Designing a nanobody against a Pseudomonas NIPSNAP domain-containing protein

Target sequence, possibly a single domain of the protein: MITCHVKYVIDPYQVPAFESYSRHWIRVVTRMGGNHHGYFLPAEGANNIAYCLFSFSSLADYEQYRREAGVDPECVQLVTQATEQKLILSYERSFLRPILD

Starting nanobody, numbered sequentially along the chain: EVQLLESGGGEVQPGGSLRLSCAASGFALSSSITSWYRQAPGKQREWVSYITKEGQTYYAESVKGRFTISRDNAKNTLYLQMSSLRAEDTAVYYCAKIDFDDDGGFFPLVDLVWGQGTLVTVKP

In silico complex, binder last:
Amino acid sequence: MITCHVKYVIDPYQVPAFESYSRHWIRVVTRMGGNHHGYFLPAEGANNIAYCLFSFSSLADYEQYRREAGVDPECVQLVTQATEQKLILSYERSFLRPILD
Amino acid sequence: EVQLLESGGGEVQPGGSLRLSCAASGFALSSSITSWYRQAPGKQREWVSYITKEGQTYYAESVKGRFTISRDNAKNTLYLQMSSLRAEDTAVYYCAKIDFDDDGGFFPLVDLVWGQGTLVTVKP
């Protein structure tokens, strides 16, 4: 099992729009066979940092998910909207070994 | 340097047909996902259709069976053939270039270039 961790630098004036974006992605990853562990939005401290975590059985399954997402109409629209609205200013992606028990 | 120019809009009766064109310059259409969007007055811009680099096509539910996206790589032109037009299809239609970076950049963001739009009016 492999966990994808994403750190987002977001527009602090558009947190509600980022929340809507995040809720759609939770559903999308689940539909595509992933296990989404949630998005974590600013609460205390920095007002523009958010995280998400989701897992697949392997990096091969993650790669398949990326290929499918790249042509999926809902995924393409989500990313296009986020880009057009400048919701996300930058991001970092990491792959981690999970301990979930 | 990347430019998109839509044309072919106009007035049409319900049930009529139009063909929109989008002339691309500064890139090859076959190197990107390219898409049609539309924006009705007072509404958000909504997705209509896109074509992948490999030529696979996808459509919004509201236009399936009525609209056909295609491209001519030799003319570097994207098309939208619209038929069975309805009043709710009245909008400014835009084409867009959607750039993915390498294998890591598509998610969560892409690069976008928009055209200026062409107006389609379906008379009541």

Every structure and outcome here comes from computational prediction, not from an experiment.

1. Q: Does the nanobody gain or lose affinity with p.Tyr50Ile/p.Gly104Tyr? A: Neither; predicted affinity is about the same, and the starting design remains the baseline. Binder Ile50 keeps contact with target Val76 but gives up Pro73 and a hydrogen bond to the Val71 backbone. In CDR3, Tyr104 trades a backbone bond to target Arg93 for packing against Phe95. New contacts elsewhere may offset the losses.

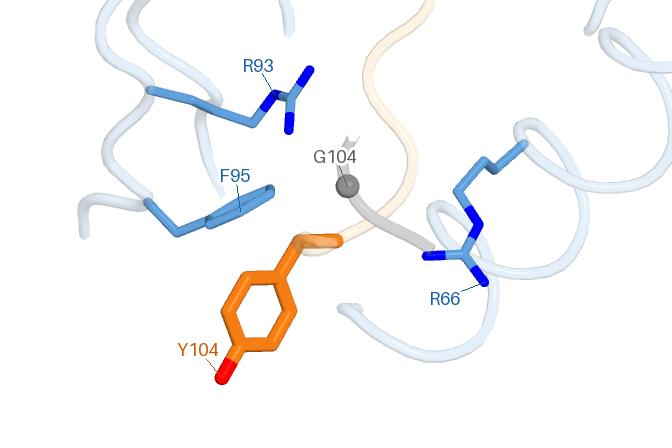
Position 104 in p.Gly104Tyr, old residue gray and new orange, with target Arg66, Arg93 and Phe95 in blue. Each close-up shows one of several predicted models, with close polar atoms joined by dashes; some don't hold up in repeat predictions, and the text doesn't count them.

2. Q: What's the verdict on p.Phe107Gly/p.Pro108Thr? A: Favourable: predicted binding improves, making this the baseline. Binder Phe107 and Pro108 lay against a largely aromatic target surface, including Trp25, Phe54, Tyr8 and Tyr91. Gly107 only grazes the target, while Thr108 hydrogen-bonds to its Arg93. Added flexibility may let CDR3 settle better, though neither replacement is tested alone.

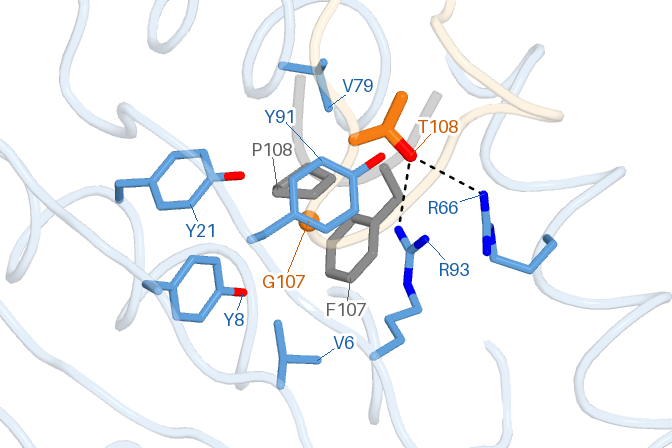
The p.Phe107Gly/p.Pro108Thr replacements with target Tyr8, Tyr21, Tyr91 and Arg93.

3. Q: Would p.Ile33Thr/p.Ile98Asn be preferred over the baseline? A: No, the baseline is predicted to bind far better. Binder Ile33 only brushed target Gly70, and Ile98 target Val76 and Thr80, yet the candidate cannot be placed reliably. Such faint contacts do not explain the loss.

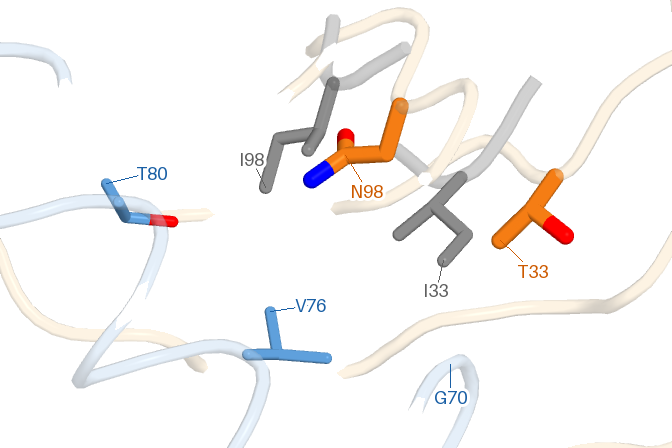
The p.Ile33Thr/p.Ile98Asn replacements with target Gly70, Val76 and Thr80.

4. Q: Does p.Ile33His/p.Gly104Asp/p.Leu112Asn gain or lose affinity? A: It loses predicted affinity heavily, and no dependable complex emerges. In the baseline, the binder's Gly104 backbone bonds to target Arg66, and its Leu112 rests on target Thr80 and Glu84. Polar replacements may disturb both sites, but blame cannot be divided among the three.

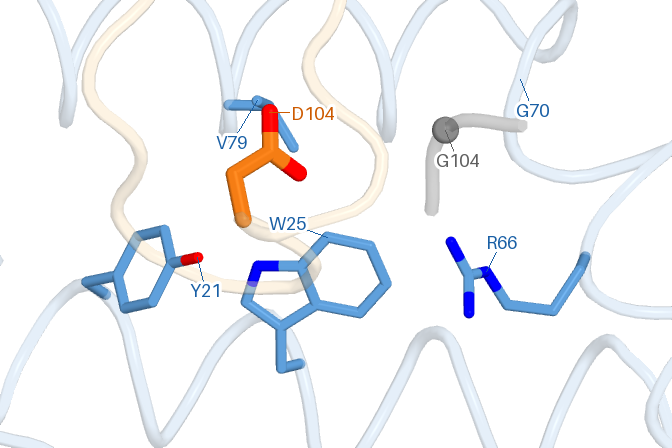
The p.Gly104Asp replacement, overlaid on the earlier pose, with target Trp25, Arg66 and Gly70.

5. Q: What's the verdict on p.Phe106Ala? A: Favourable: modelled binding improves, and the candidate becomes the baseline. Binder Ala106 touches target Trp25 as phenylalanine did, and its backbone now hydrogen-bonds to target Tyr65 and Arg93. Neighbouring Gly104 and Gly107 also gain backbone bonds, suggesting that removing the ring lets the loop sit closer.

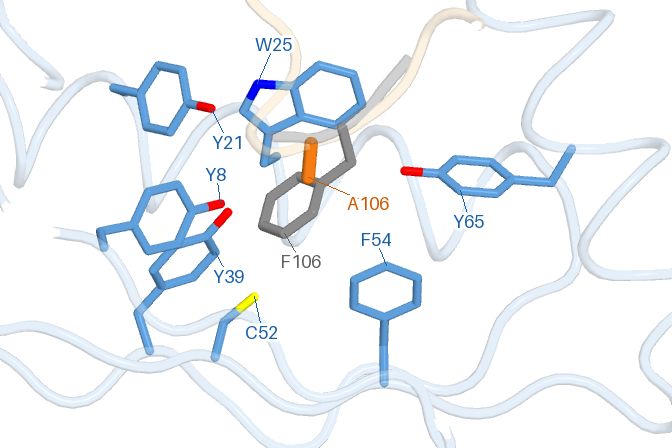
The p.Phe106Ala replacement with target Trp25, Phe54 and Tyr65.

6. Q: Would p.Tyr50Val/p.Tyr58Phe/p.Val110Thr be preferred? A: No, computed binding is far weaker, with no trustworthy placement. Binder Tyr50 bonded to the target backbone at Val71 and Asp72 and, like Tyr58, leaned on target Pro73. Binder Val110 covered target Val79 and Thr83. Valine cannot supply tyrosine's hydroxyl, and threonine adds polarity to a packing site; either may contribute.

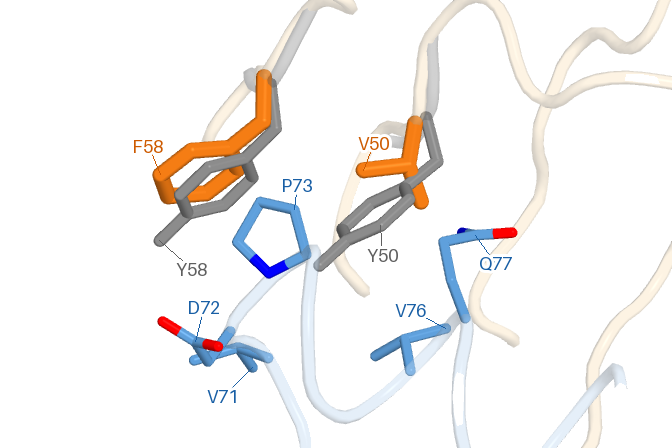
The p.Tyr50Val/p.Tyr58Phe replacements, overlaid on the earlier pose, with target Val71, Asp72 and Pro73.

7. Q: Does p.Gly104Asn raise or lower affinity? A: Neither; predicted affinity is roughly conserved, so the baseline keeps glycine. Binder Asn104 loses glycine's backbone bonds to target Arg66, but binder Ala106 picks up bonds to that arginine, which may compensate.

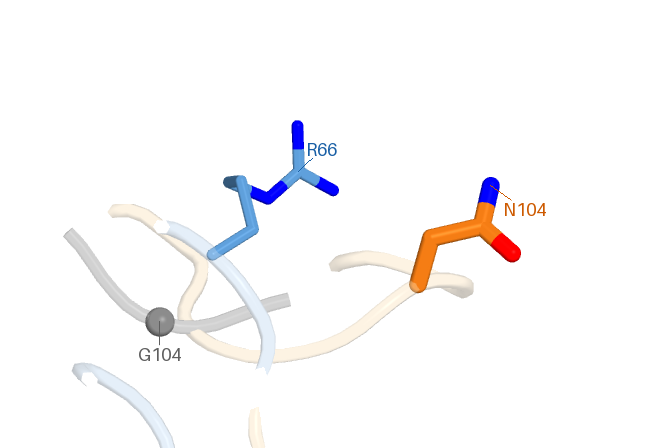
The p.Gly104Asn replacement with target Arg66, the old binder overlaid on the new pose.

8. Q: What's the verdict on p.Gly104Tyr alone? A: Unfavourable, with weaker predicted binding. Tyrosine lies against target Arg66 and Gly70 in place of glycine's backbone bonds, and binder Asp102 loses its salt bridges to target Arg66 and Arg93. The ring was tolerated in the first candidate, so its cost probably depends on the surrounding loop, which has since changed.

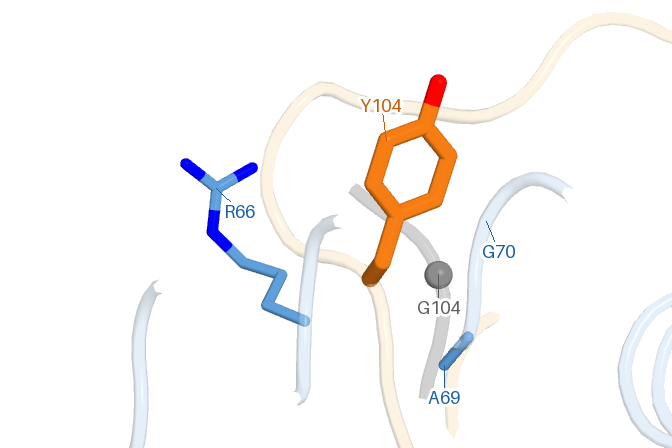
The p.Gly104Tyr replacement with target Arg66, Ala69 and Gly70.

9. Q: Would p.Tyr58Asp/p.Gly107Asn engage the target better? A: No, the baseline is expected to bind far better, and the candidate's position is uncertain. Aspartate removes the ring that met target Pro73. Asparagine may crowd a spot where the binder's Gly107 backbone bonded to target Tyr8 and Tyr21.

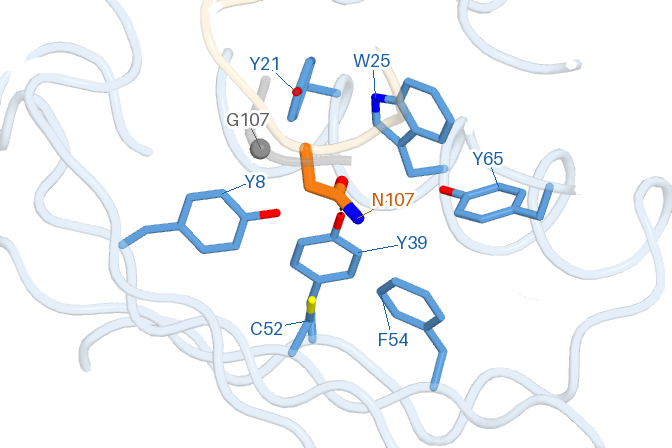
The p.Gly107Asn replacement with target Tyr8, Tyr21 and Trp25.

10. Q: Does p.Phe100Ser/p.Ala106Glu gain or lose affinity? A: It loses predicted affinity. Binder Glu106 keeps its backbone bonds and adds hydrogen bonds to target His36 and Tyr39, but Ser100 abandons phenylalanine's packing on target Gly70, Val76 and Val79. Lost hydrophobic cover, or a charge buried among aromatics, may outweigh the new bonds.

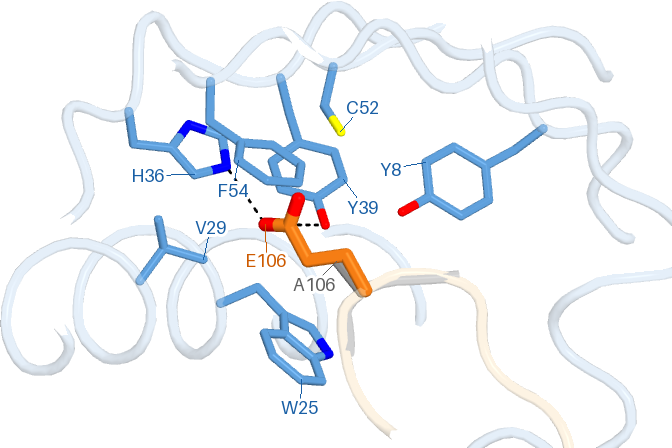
The p.Ala106Glu replacement with target Trp25, His36, Tyr39 and Phe54.

11. Q: What's the verdict on p.Gly104Ile/p.Leu109Thr? A: Unfavourable, with much weaker modelled binding. Binder Thr109 still meets target Ile88 and Tyr91. Binder Ile104 spreads onto target Ala69, Gly70, Cys75 and Val76, while binder Tyr37, Tyr50 and Thr52 lose contacts. The added bulk may shift the nanobody, though threonine could share the blame.

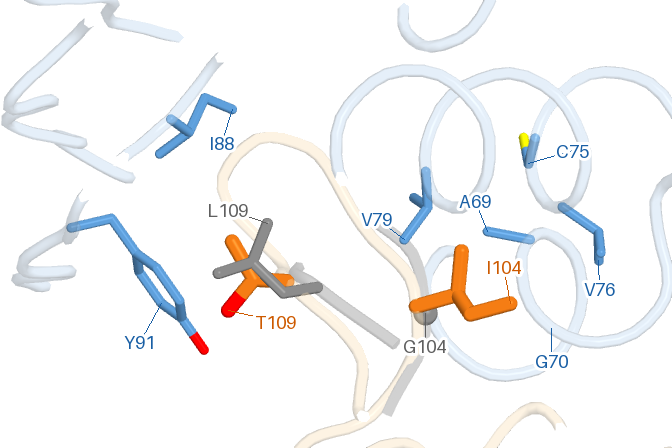
The p.Gly104Ile/p.Leu109Thr replacements with target Gly70, Val76, Ile88 and Tyr91.

12. Q: Would p.Asp103Glu/p.Leu112Ile be preferred? A: Yes, it is predicted to bind better and becomes the baseline. Binder Glu103 engages target Arg66 as aspartate did, preserving the negative charge, and Ile112 keeps target Glu84 but leaves Thr80. Target Arg93 gains a bond from binder Gly107 and loses one from Thr108. These exchanges do not clearly explain the gain.

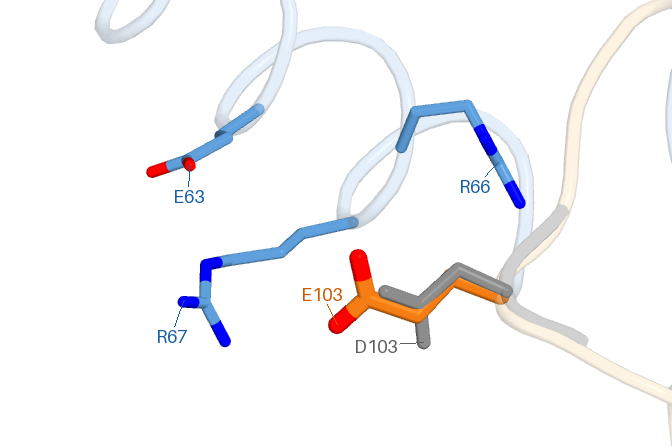
The p.Asp103Glu replacement with target Glu63, Arg66 and Arg67.

13. Q: Does p.Ile33Arg/p.Gln56Arg/p.Val110Ala gain or lose affinity? A: It gains predicted affinity, and all three replacements enter the baseline. In CDR1, Arg33 hydrogen-bonds to the backbone of target Gly70, a residue isoleucine only skimmed. Binder Ala110 sheds valine's packing but retains the backbone bond to target Thr83, while binder Arg56 makes no lasting contact. The reach of Arg33 may help, but its share is not isolated.

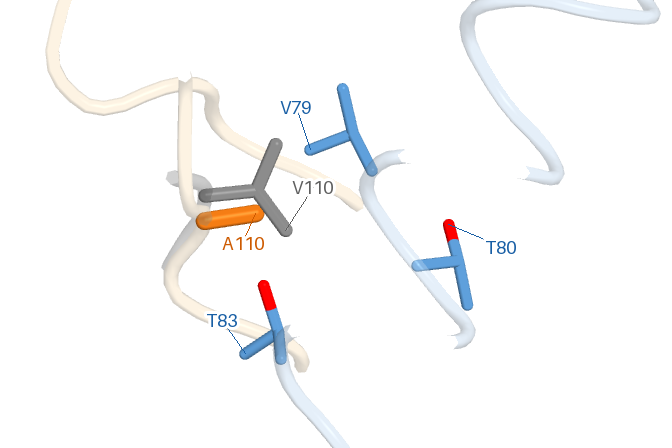
The p.Val110Ala replacement with target Val79, Thr80 and Thr83.

14. Q: What's the verdict on p.Tyr50Phe/p.Asp102Arg/p.Leu109Tyr? A: Unfavourable: computed binding falls sharply. Binder Arg102 forfeits the salt bridges to target Arg66 and Arg93. Binder Tyr109 swaps packing on target Ala82 and Ile88 for bonds to the Leu89 and Ser90 backbone. Binder Phe50 loses the bond to target Val71, a loss the first candidate tolerated. Charge repulsion is a plausible but unproven cause.

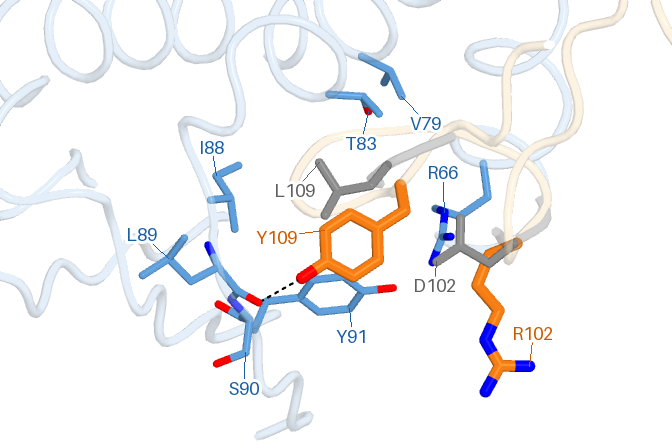
The p.Asp102Arg/p.Leu109Tyr replacements with target Arg66, Leu89, Ser90 and Tyr91.

15. Q: Would p.Phe100Trp be preferred? A: No, the baseline binds far better in the prediction. Tryptophan keeps phenylalanine's partners and adds target Ala69, but binder Trp47 and Tyr50 lose their packing on target Gln77 and Pro73, respectively. The larger ring may lever that neighbouring patch apart.

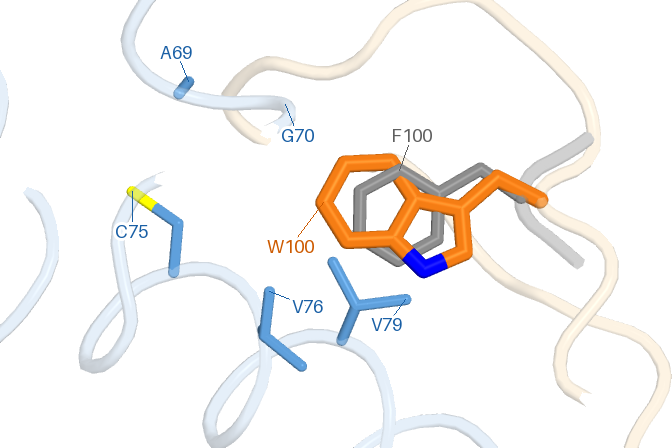
The p.Phe100Trp replacement with target Ala69, Gly70, Val76 and Val79.

16. Q: Does p.Arg33Trp/p.Phe100Lys raise or lower affinity? A: It lowers predicted affinity greatly. Binder Trp33 stacks against target Gly70 and Val71 but lacks arginine's hydrogen bond. Binder Lys100 now bonds to the Gly70 backbone, yet leaves target Val76 and Val79, which probably suit a hydrophobic partner better.

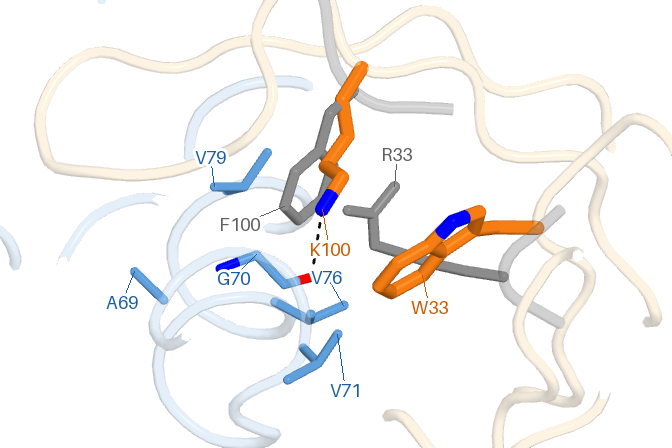
The p.Arg33Trp/p.Phe100Lys replacements with target Gly70, Val71, Val76 and Val79.

17. Q: What's the verdict on p.Tyr58Arg/p.Ile98Thr/p.Ala106Val? A: Unfavourable, with far weaker predicted binding and no convincing bound arrangement. The binder loses the Tyr58 ring beside target Pro73 and gains polarity at the lightly engaged position 98. Branched Val106 might also hinder the backbone's approach to target Tyr65 and Arg93. These effects cannot be separated.

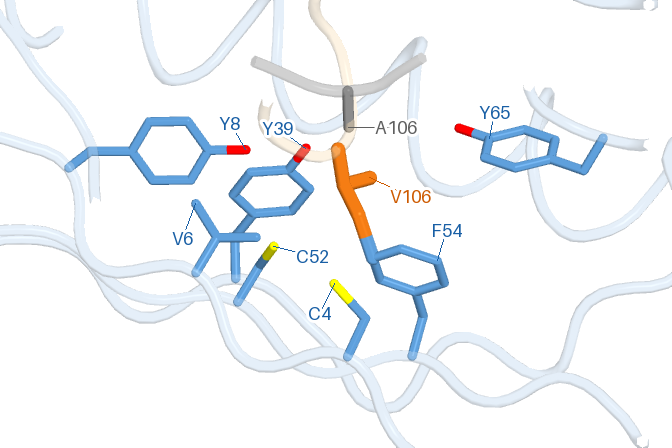
The p.Ala106Val replacement with target Tyr8, Tyr39, Phe54 and Tyr65.

The best design is candidate 13, predicted to bind far better than the start and modelled with a confident interface: EVQLLESGGGEVQPGGSLRLSCAASGFALSSSRTSWYRQAPGKQREWVSYITKEGRTYYAESVKGRFTISRDNAKNTLYLQMSSLRAEDTAVYYCAKIDFDDEGGAGTLADIVWGQGTLVTVKP

It carries p.Ile33Arg/p.Gln56Arg/p.Asp103Glu/p.Phe106Ala/p.Phe107Gly/p.Pro108Thr/p.Val110Ala/p.Leu112Ile.

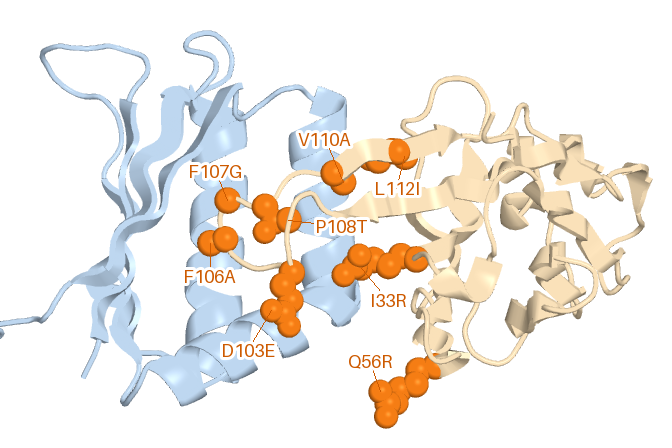
The final complex, target pale blue and binder pale orange, with side chains that differ from the start as orange spheres.

What does this target want from a binder? The predictions favour a CDR3 with small residues at 104, 106 and 107, whose backbone can bond to target Tyr21, Tyr65, Arg66 and Arg93; alanine at 106 has the clearest support. They also favour acidic side chains at binder 102 and 103 near those arginines, and a hydrogen-bonding threonine at 108.

Along the target's helical face and the adjoining surface, the favoured binder packs with Trp47, Tyr50, Tyr58, Phe100, Leu109, Ile112 and Trp114, and adds hydrogen bonds from Arg33 and the Ala110 backbone. The predictions argue directly against tryptophan at 100 and, in the remodelled loop, tyrosine at 104. With less certainty, because the replacements came in groups, they discourage polar residues at 98 or 100, charge at 58, a positive charge at 102, and renewed bulk at 106 or 107.